# Reading a minibinder's interface with a plant peptidase

An aspartate of the kind that gives aspartic proteases their name lies in this binding site. The target is a peptidase A1 domain-containing protein from Pentapetalae, and the binder is an 89-residue minibinder. All structures and binding outcomes here are computed; none was measured in an assay.

Target: MQARIKILASAKEQDVSDARIPLTSGVELGILNYIVTVEIGGRKMTVIVDTGSDLTWVQCQPCRSCYDQKEPLFNPSASPSYRTVSCNLSECQSLAFAIGNTGTCGENPLTCNYVISYGDGSYTNGDLAHDHLNLGKTPVENFVFGCGRNNKGLFGGASGLLGLGRSTLSLVSQTSAIFGGFFSYCLPSTETGASGC

Starting binder: QRRLYLELPEEALEKFFDFLKKNGFDVKPNELILEFNGGKDIVIIEFPDGTKIFAIYRDDDGKMKLIDLDSKRIVELDEELWNIFFPRR

Predicted complex (target, then binder):
Amino acid sequence: MQARIKILASAKEQDVSDARIPLTSGVELGILNYIVTVEIGGRKMTVIVDTGSDLTWVQCQPCRSCYDQKEPLFNPSASPSYRTVSCNLSECQSLAFAIGNTGTCGENPLTCNYVISYGDGSYTNGDLAHDHLNLGKTPVENFVFGCGRNNKGLFGGASGLLGLGRSTLSLVSQTSAIFGGFFSYCLPSTETGASGC
Amino acid sequence: QRRLYLELPEEALEKFFDFLKKNGFDVKPNELILEFNGGKDIVIIEFPDGTKIFAIYRDDDGKMKLIDLDSKRIVELDEELWNIFFPRR
């Protein structure tokens, strides 16, 4: 094994500015994946955790084809901070690294369109956008995500997917100035009752 | 630098610690912090006092491994254990 191993600081004084997000079972949403709840544009979005992909996306209004989800669809019109990503922006050019294909460019306006096909035949198609993201109490401004308008697959009642991969446009990459380009798991204490989180 | 923590559910922890015990790792964590190391799919598992450090990784043949960095003992993981730390859609 090539040791690009980062020795963790021991468990130390909890930094109150850290973000701590519960990872829970998706069973109540009809899926076997883990889920988390984040806020996009001030609205709660419960999404599937995926360390195998980069682009975060949620089902958005208006939707051409959407599966039934438990939460309301994300509504761009109700978010003053929502902005589409233009084809001219570097975020659109980053799609090739994030999803393995270049997006397409819409006409008037020049919106950056994405398509992701997953290994099981599931897919999402929509517009690349940015909005405010909250990870617990930690704000992330101009967070880039997919506003999915045409989505199909075994996502159960989840509102979309959180991309925790290592490449461009992943949550980890977009938050590298805040979290250093990685994320961690925390564990509860086993026998003492002290919380690990 | 701030940390982003995902809080693991108890049942996943029980599976992981049962695996460790079954393979002869006598560890009694009070708190354990795991990090996803950017650049490679590696999880570093360090106990708060620094007495034990494990790494979880894929080898060159794609096999899923856990190594005790002190003893250099290596055990193979199954997909269920791997997916605790690398959940994927």

Each mutant is made from the best design so far and compared with it. Residues belong to the binder unless marked as the target's.

## 1. Leu32Glu/Arg88Phe

Q: Both positions are in loops: Leu32 rests on target Leu187, and Arg88's backbone hydrogen-bonds to target Asn33. Does this mutant improve predicted binding?

A: No, it makes predicted binding much worse. Phe88 reaches target Ile48, Tyr118, Phe155 and Leu161, but the pose shifts and Glu32 keeps no stable contact. Putting a charge beside a leucine may contribute.

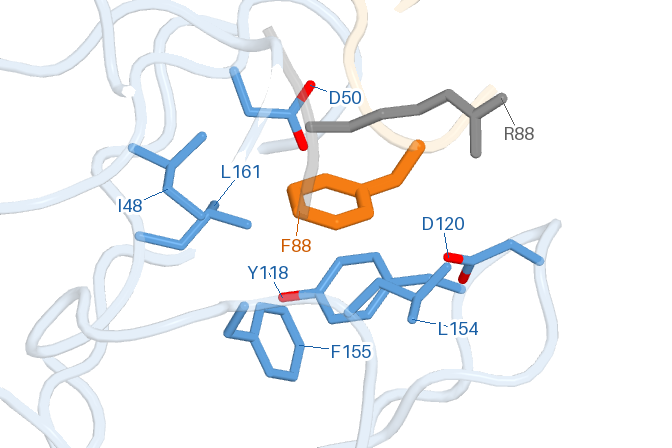
Arg88Phe near target Ile48, Tyr118 and Phe155, with the old side chain gray, the new one orange and target residues blue. Only one of the repeated predictions is pictured each time, with dashes for its possible hydrogen bonds; the text counts only contacts that most of the models share.

## 2. Asn30Thr/Glu35Tyr

Q: Loop residue Asn30 grazes target Thr192, and Glu35, on strand 2, lies against target Ser184. Is this mutant predicted to be stronger, weaker or unchanged?

A: Weaker. Thr30 only brushes target Leu187, and Tyr35 only skims target Phe183 and Ser184. The ring apparently finds little to bury itself against.

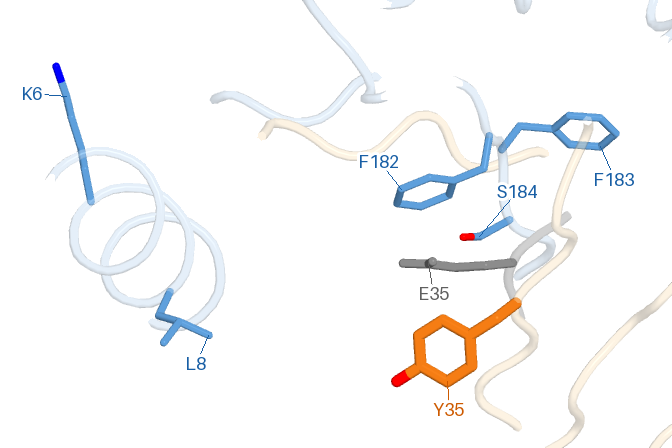
Glu35Tyr beside target Phe182, Phe183 and Ser184.

## 3. Arg2Glu/Leu69Val

Q: In the N-terminal loop, Arg2 hydrogen-bonds to target Ser17 and Thr138 and touches target Ile178 and Phe179. Loop residue Leu69 meets target Ile5. How would you characterise this mutant's predicted binding?

A: Essentially unchanged. Glu2 keeps the packing and gains a backbone bond to target Ile178, while Val69 still meets target Ile5. Position 2 seems not to need a positive charge.

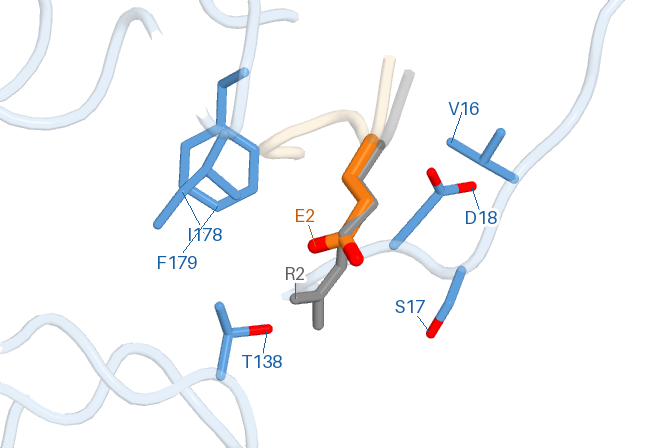
Arg2Glu among target Ser17, Thr138, Ile178 and Phe179.

## 4. Leu6Trp/Glu35Val

Q: Leu6, on strand 1, packs against target Phe183 and Tyr185, and Glu35 touches target Ser184. Should this mutant bind worse than the best design so far?

A: No, the prediction is about the same. Trp6 extends to target Ile21, Val36, Leu162, Leu164 and Leu171, and Val35 meets target Leu8. This hydrophobic pocket appears to have room for a ring, though the pair brings no net gain.

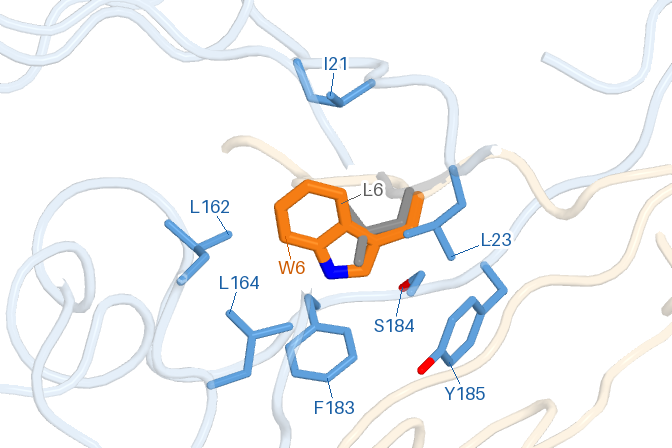
Leu6Trp with target Ile21, Leu164, Phe183 and Tyr185.

## 5. Ile33Val/Leu34Ile

Q: Loop residue Ile33 grazes target Ser184 and Tyr185. Leu34, on strand 2, packs against that tyrosine and pairs with its backbone. What happens to predicted binding in this mutant?

A: It stays put. Val33 touches target Leu8, and Ile34 retains the tyrosine packing without the backbone bond. Both mutations preserve hydrophobic character, which may be enough.

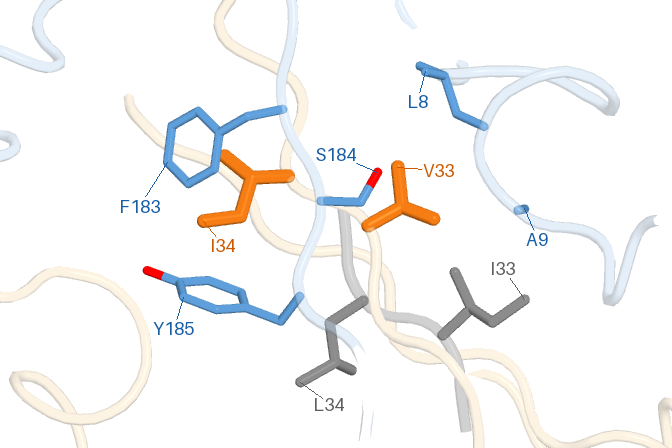
Ile33Val/Leu34Ile near target Leu8, Ser184 and Tyr185.

## 6. Tyr5Met/Pro48Ile

Q: Tyr5, on strand 1, lies across target Asp18, Arg20, Ser184 and Cys186, while loop residue Pro48 brushes target Ala11. Is this mutant modelled as a stronger or a weaker binder?

A: Neither. Met5 keeps most of that packing and the backbone bonds to target Ala19 and Ile21; Ile48 just grazes target Ala194. Strand pairing probably matters more here than the ring.

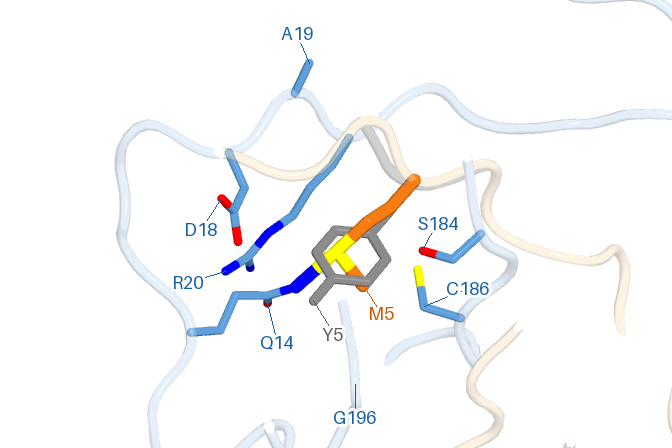
Tyr5Met beside target Asp18, Arg20 and Cys186.

## 7. Leu8Lys/Leu34Met

Q: Leu8, in the loop after strand 1, bonds to the backbone of target Cys186. Both it and Leu34 rest on target Tyr185. Does this mutant improve predicted binding?

A: No, the prediction is far worse, and no reliable binding arrangement emerges. Burying lysine's charge against the tyrosine is a plausible cause, though methionine's part cannot be separated.

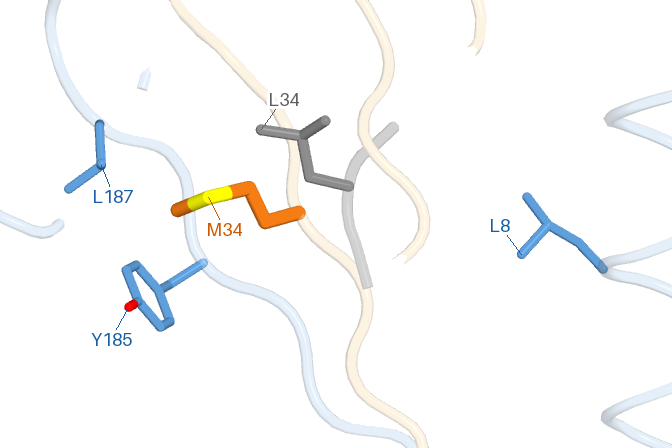
Leu34Met with target Leu8, Tyr185 and Leu187.

## 8. Leu8Val/Tyr57Val

Q: Leu8 sits against target Tyr185, and Tyr57, on strand 4, touches target Met1. Where does this mutant's predicted binding belong: stronger, weaker or unchanged?

A: Weaker. Val8 retains its contacts and adds target Leu187, but Val57 has no lasting contact, and Asp41 loses its salt bridge to target Arg166. Either smaller side chain could be responsible.

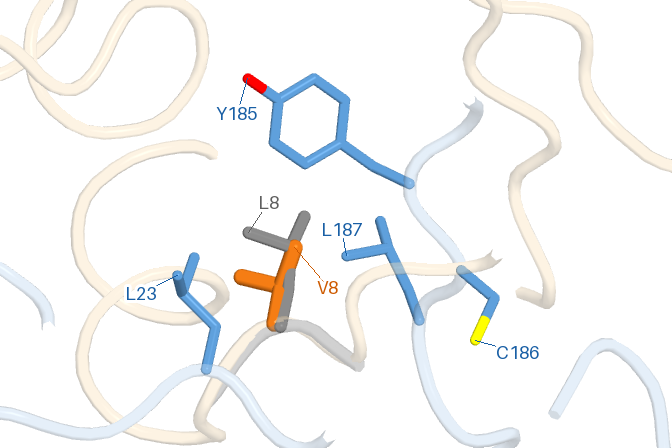
Leu8Val near target Leu23, Tyr185 and Leu187.

## 9. Leu8Phe/Lys40Arg

Q: Leu8 leans on target Tyr185, and loop residue Lys40 skims target Arg166. How would you describe this mutant's predicted binding?

A: About unchanged. Phe8 adds target Leu23, Arg40 remains marginal, and a few contacts come and go elsewhere. A larger hydrophobic side chain seems tolerated at position 8.

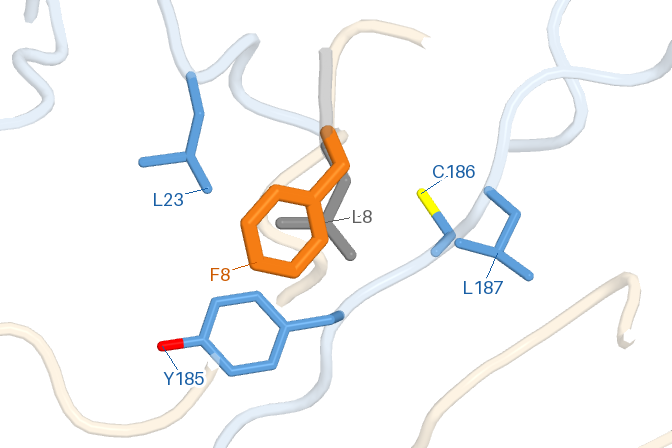
Leu8Phe with target Leu23, Tyr185 and Cys186.

## 10. Leu6Glu/Ile33Ala

Q: Leu6 lies against target Phe183 and Tyr185, whereas Ile33 makes only glancing contact with target Ser184 and Tyr185. Should this mutant bind worse than the best design so far?

A: Yes, far worse in the prediction, with no dependable placement on the target. Glutamate is the likelier cause, since a carboxylate suits a hydrophobic pocket poorly, but Ala33 may contribute.

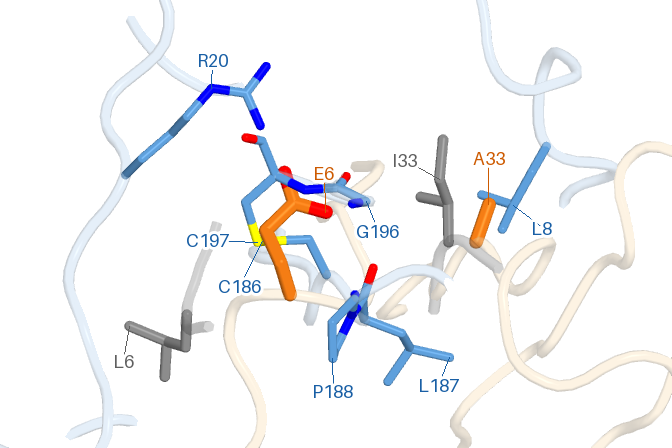
Leu6Glu/Ile33Ala near target Arg20, Cys186 and Leu187.

## 11. Phe85Trp/Pro87Trp

Q: Phe85, on helix 2, contacts target Tyr185. Pro87, in the tail, touches target Tyr34, Val49 and Thr51 and hydrogen-bonds to the last. What does this mutant do to predicted binding?

A: Binding decreases. The pose shifts: Trp85 takes over the bonds to target Thr51, and Trp87 lands among target Ile48, Tyr118, Phe155 and Leu161, much of the surface Arg89 originally occupies. The added bulk may push the tail out of register.

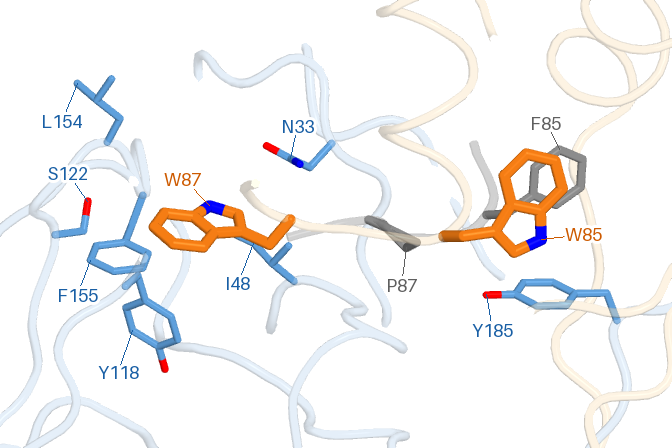
Phe85Trp/Pro87Trp with target Ile48, Tyr118, Phe155 and Tyr185.

## 12. Leu8Met/Gly38Val

Q: Leu8 packs against target Tyr185, and Gly38, on strand 2, grazes target Arg166, Gly181 and Phe182. Is this mutant predicted to be a stronger or a weaker binder?

A: A stronger one, and both mutations are carried forward. Met8 adds target Leu23. Val38 pairs with the backbone of target Phe183 and packs against that residue and target Tyr185. Valine favors strands and may steady this pairing, although neither mutation is tested alone.

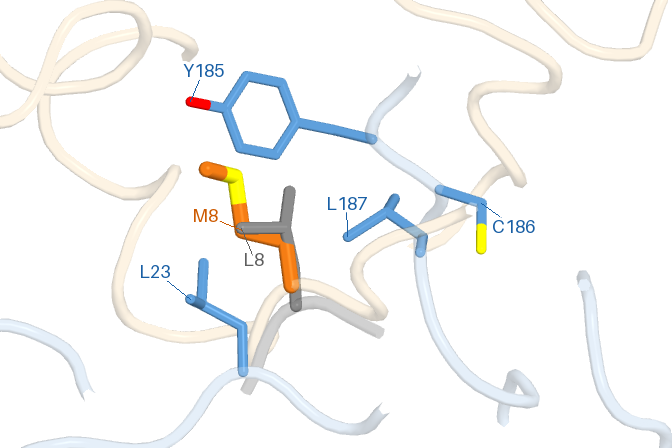
Leu8Met beside target Leu23, Tyr185 and Cys186.

## 13. Ile33Pro/Arg89Phe

Q: Ile33 now has no stable target contact. C-terminal Arg89 lies against target Ile48, Asp50, Phe155 and Leu161, forms a salt bridge with target Asp120 and hydrogen-bonds to target Ser122. Does this mutant improve predicted binding?

A: Yes, greatly, and it becomes the best design so far. Phe89 gives up the salt bridge but keeps the packing and extends it to target Tyr118, Ser122 and Leu154. A ring plausibly suits this largely hydrophobic pocket better than a charge. Pro33 only brushes target Leu187, but it may stiffen its loop and share the credit.

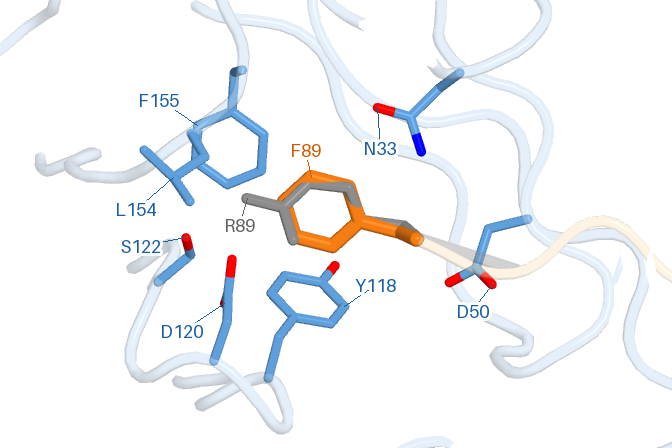
Arg89Phe among target Asp50, Tyr118, Asp120 and Phe155.

## 14. Arg2Lys/Leu6Phe

Q: Arg2 now rests on target Ile178 and Phe179, and Leu6 on target Phe183 and Tyr185. Is this mutant's predicted binding stronger, weaker or unchanged?

A: Roughly unchanged. Lys2 keeps its neighbors, and Phe6 also reaches target Ile21, Val36, Leu162 and Leu164. As with tryptophan, filling more of this pocket brings no evident benefit.

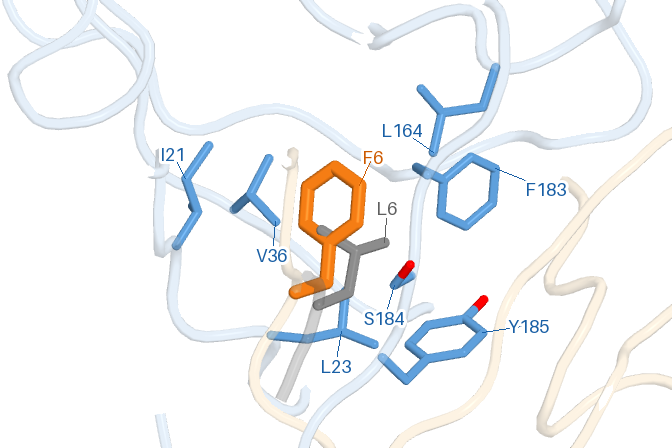
Leu6Phe with target Ile21, Val36, Leu164 and Phe183.

## 15. Pro33Ile/Asn37Asp

Q: Pro33 skims target Leu187. Asn37, on strand 2, touches target Phe182 and hydrogen-bonds to target Ser184. How would you characterise this mutant's predicted binding?

A: Severely impaired. Ile33 remains peripheral, while Asp37 loses the serine bond and lies against target Leu8 and Phe182. A charge among nonpolar neighbors, a looser loop without proline, or both could explain the drop.

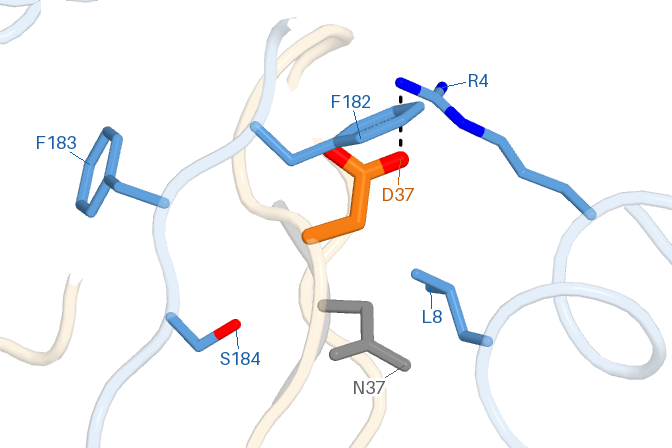
Asn37Asp near target Leu8, Phe182 and Ser184.

## What this target wants from a binder

The best design overall is mutant 13, Leu8Met/Ile33Pro/Gly38Val/Arg89Phe. It is predicted to bind far better than the starting binder, with a confidently modelled interface.

Final binder: QRRLYLEMPEEALEKFFDFLKKNGFDVKPNELPLEFNVGKDIVIIEFPDGTKIFAIYRDDDGKMKLIDLDSKRIVELDEELWNIFFPRF

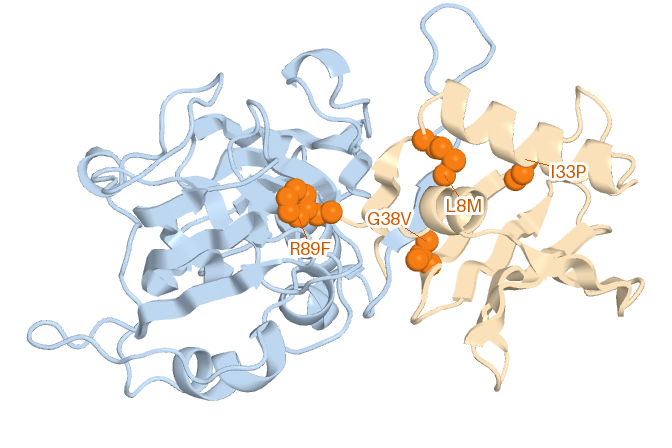
The final complex, with the target pale blue, the binder pale orange and side chains that differ from the start as orange spheres.

The predictions favor two strands pairing with the target's backbone. Binder positions 3 to 8 run along target residues 18 to 23 and 184 to 186, while Phe36 and Val38 pair with target Tyr185 and Phe183. Position 6 appears to need a hydrophobic side chain, and leucine suffices. Position 8 accepts leucine, phenylalanine or methionine, with methionine in the best design. Positions 2 and 5 are more forgiving.

In the tail, the predictions favor Phe85 against target Tyr185, Pro87 at target Thr51, and Phe89 in the pocket lined by target Ile48, Tyr118, Phe155 and Leu161. Pro33 and Asn37 are also worth keeping.

They disfavor mutants that put a charge at 6, 8, 32 or 37, and those whose new rings at 85, 87 or 88 come with a shifted pose. Because every mutant pairs two mutations, these preferences for single positions remain inferences.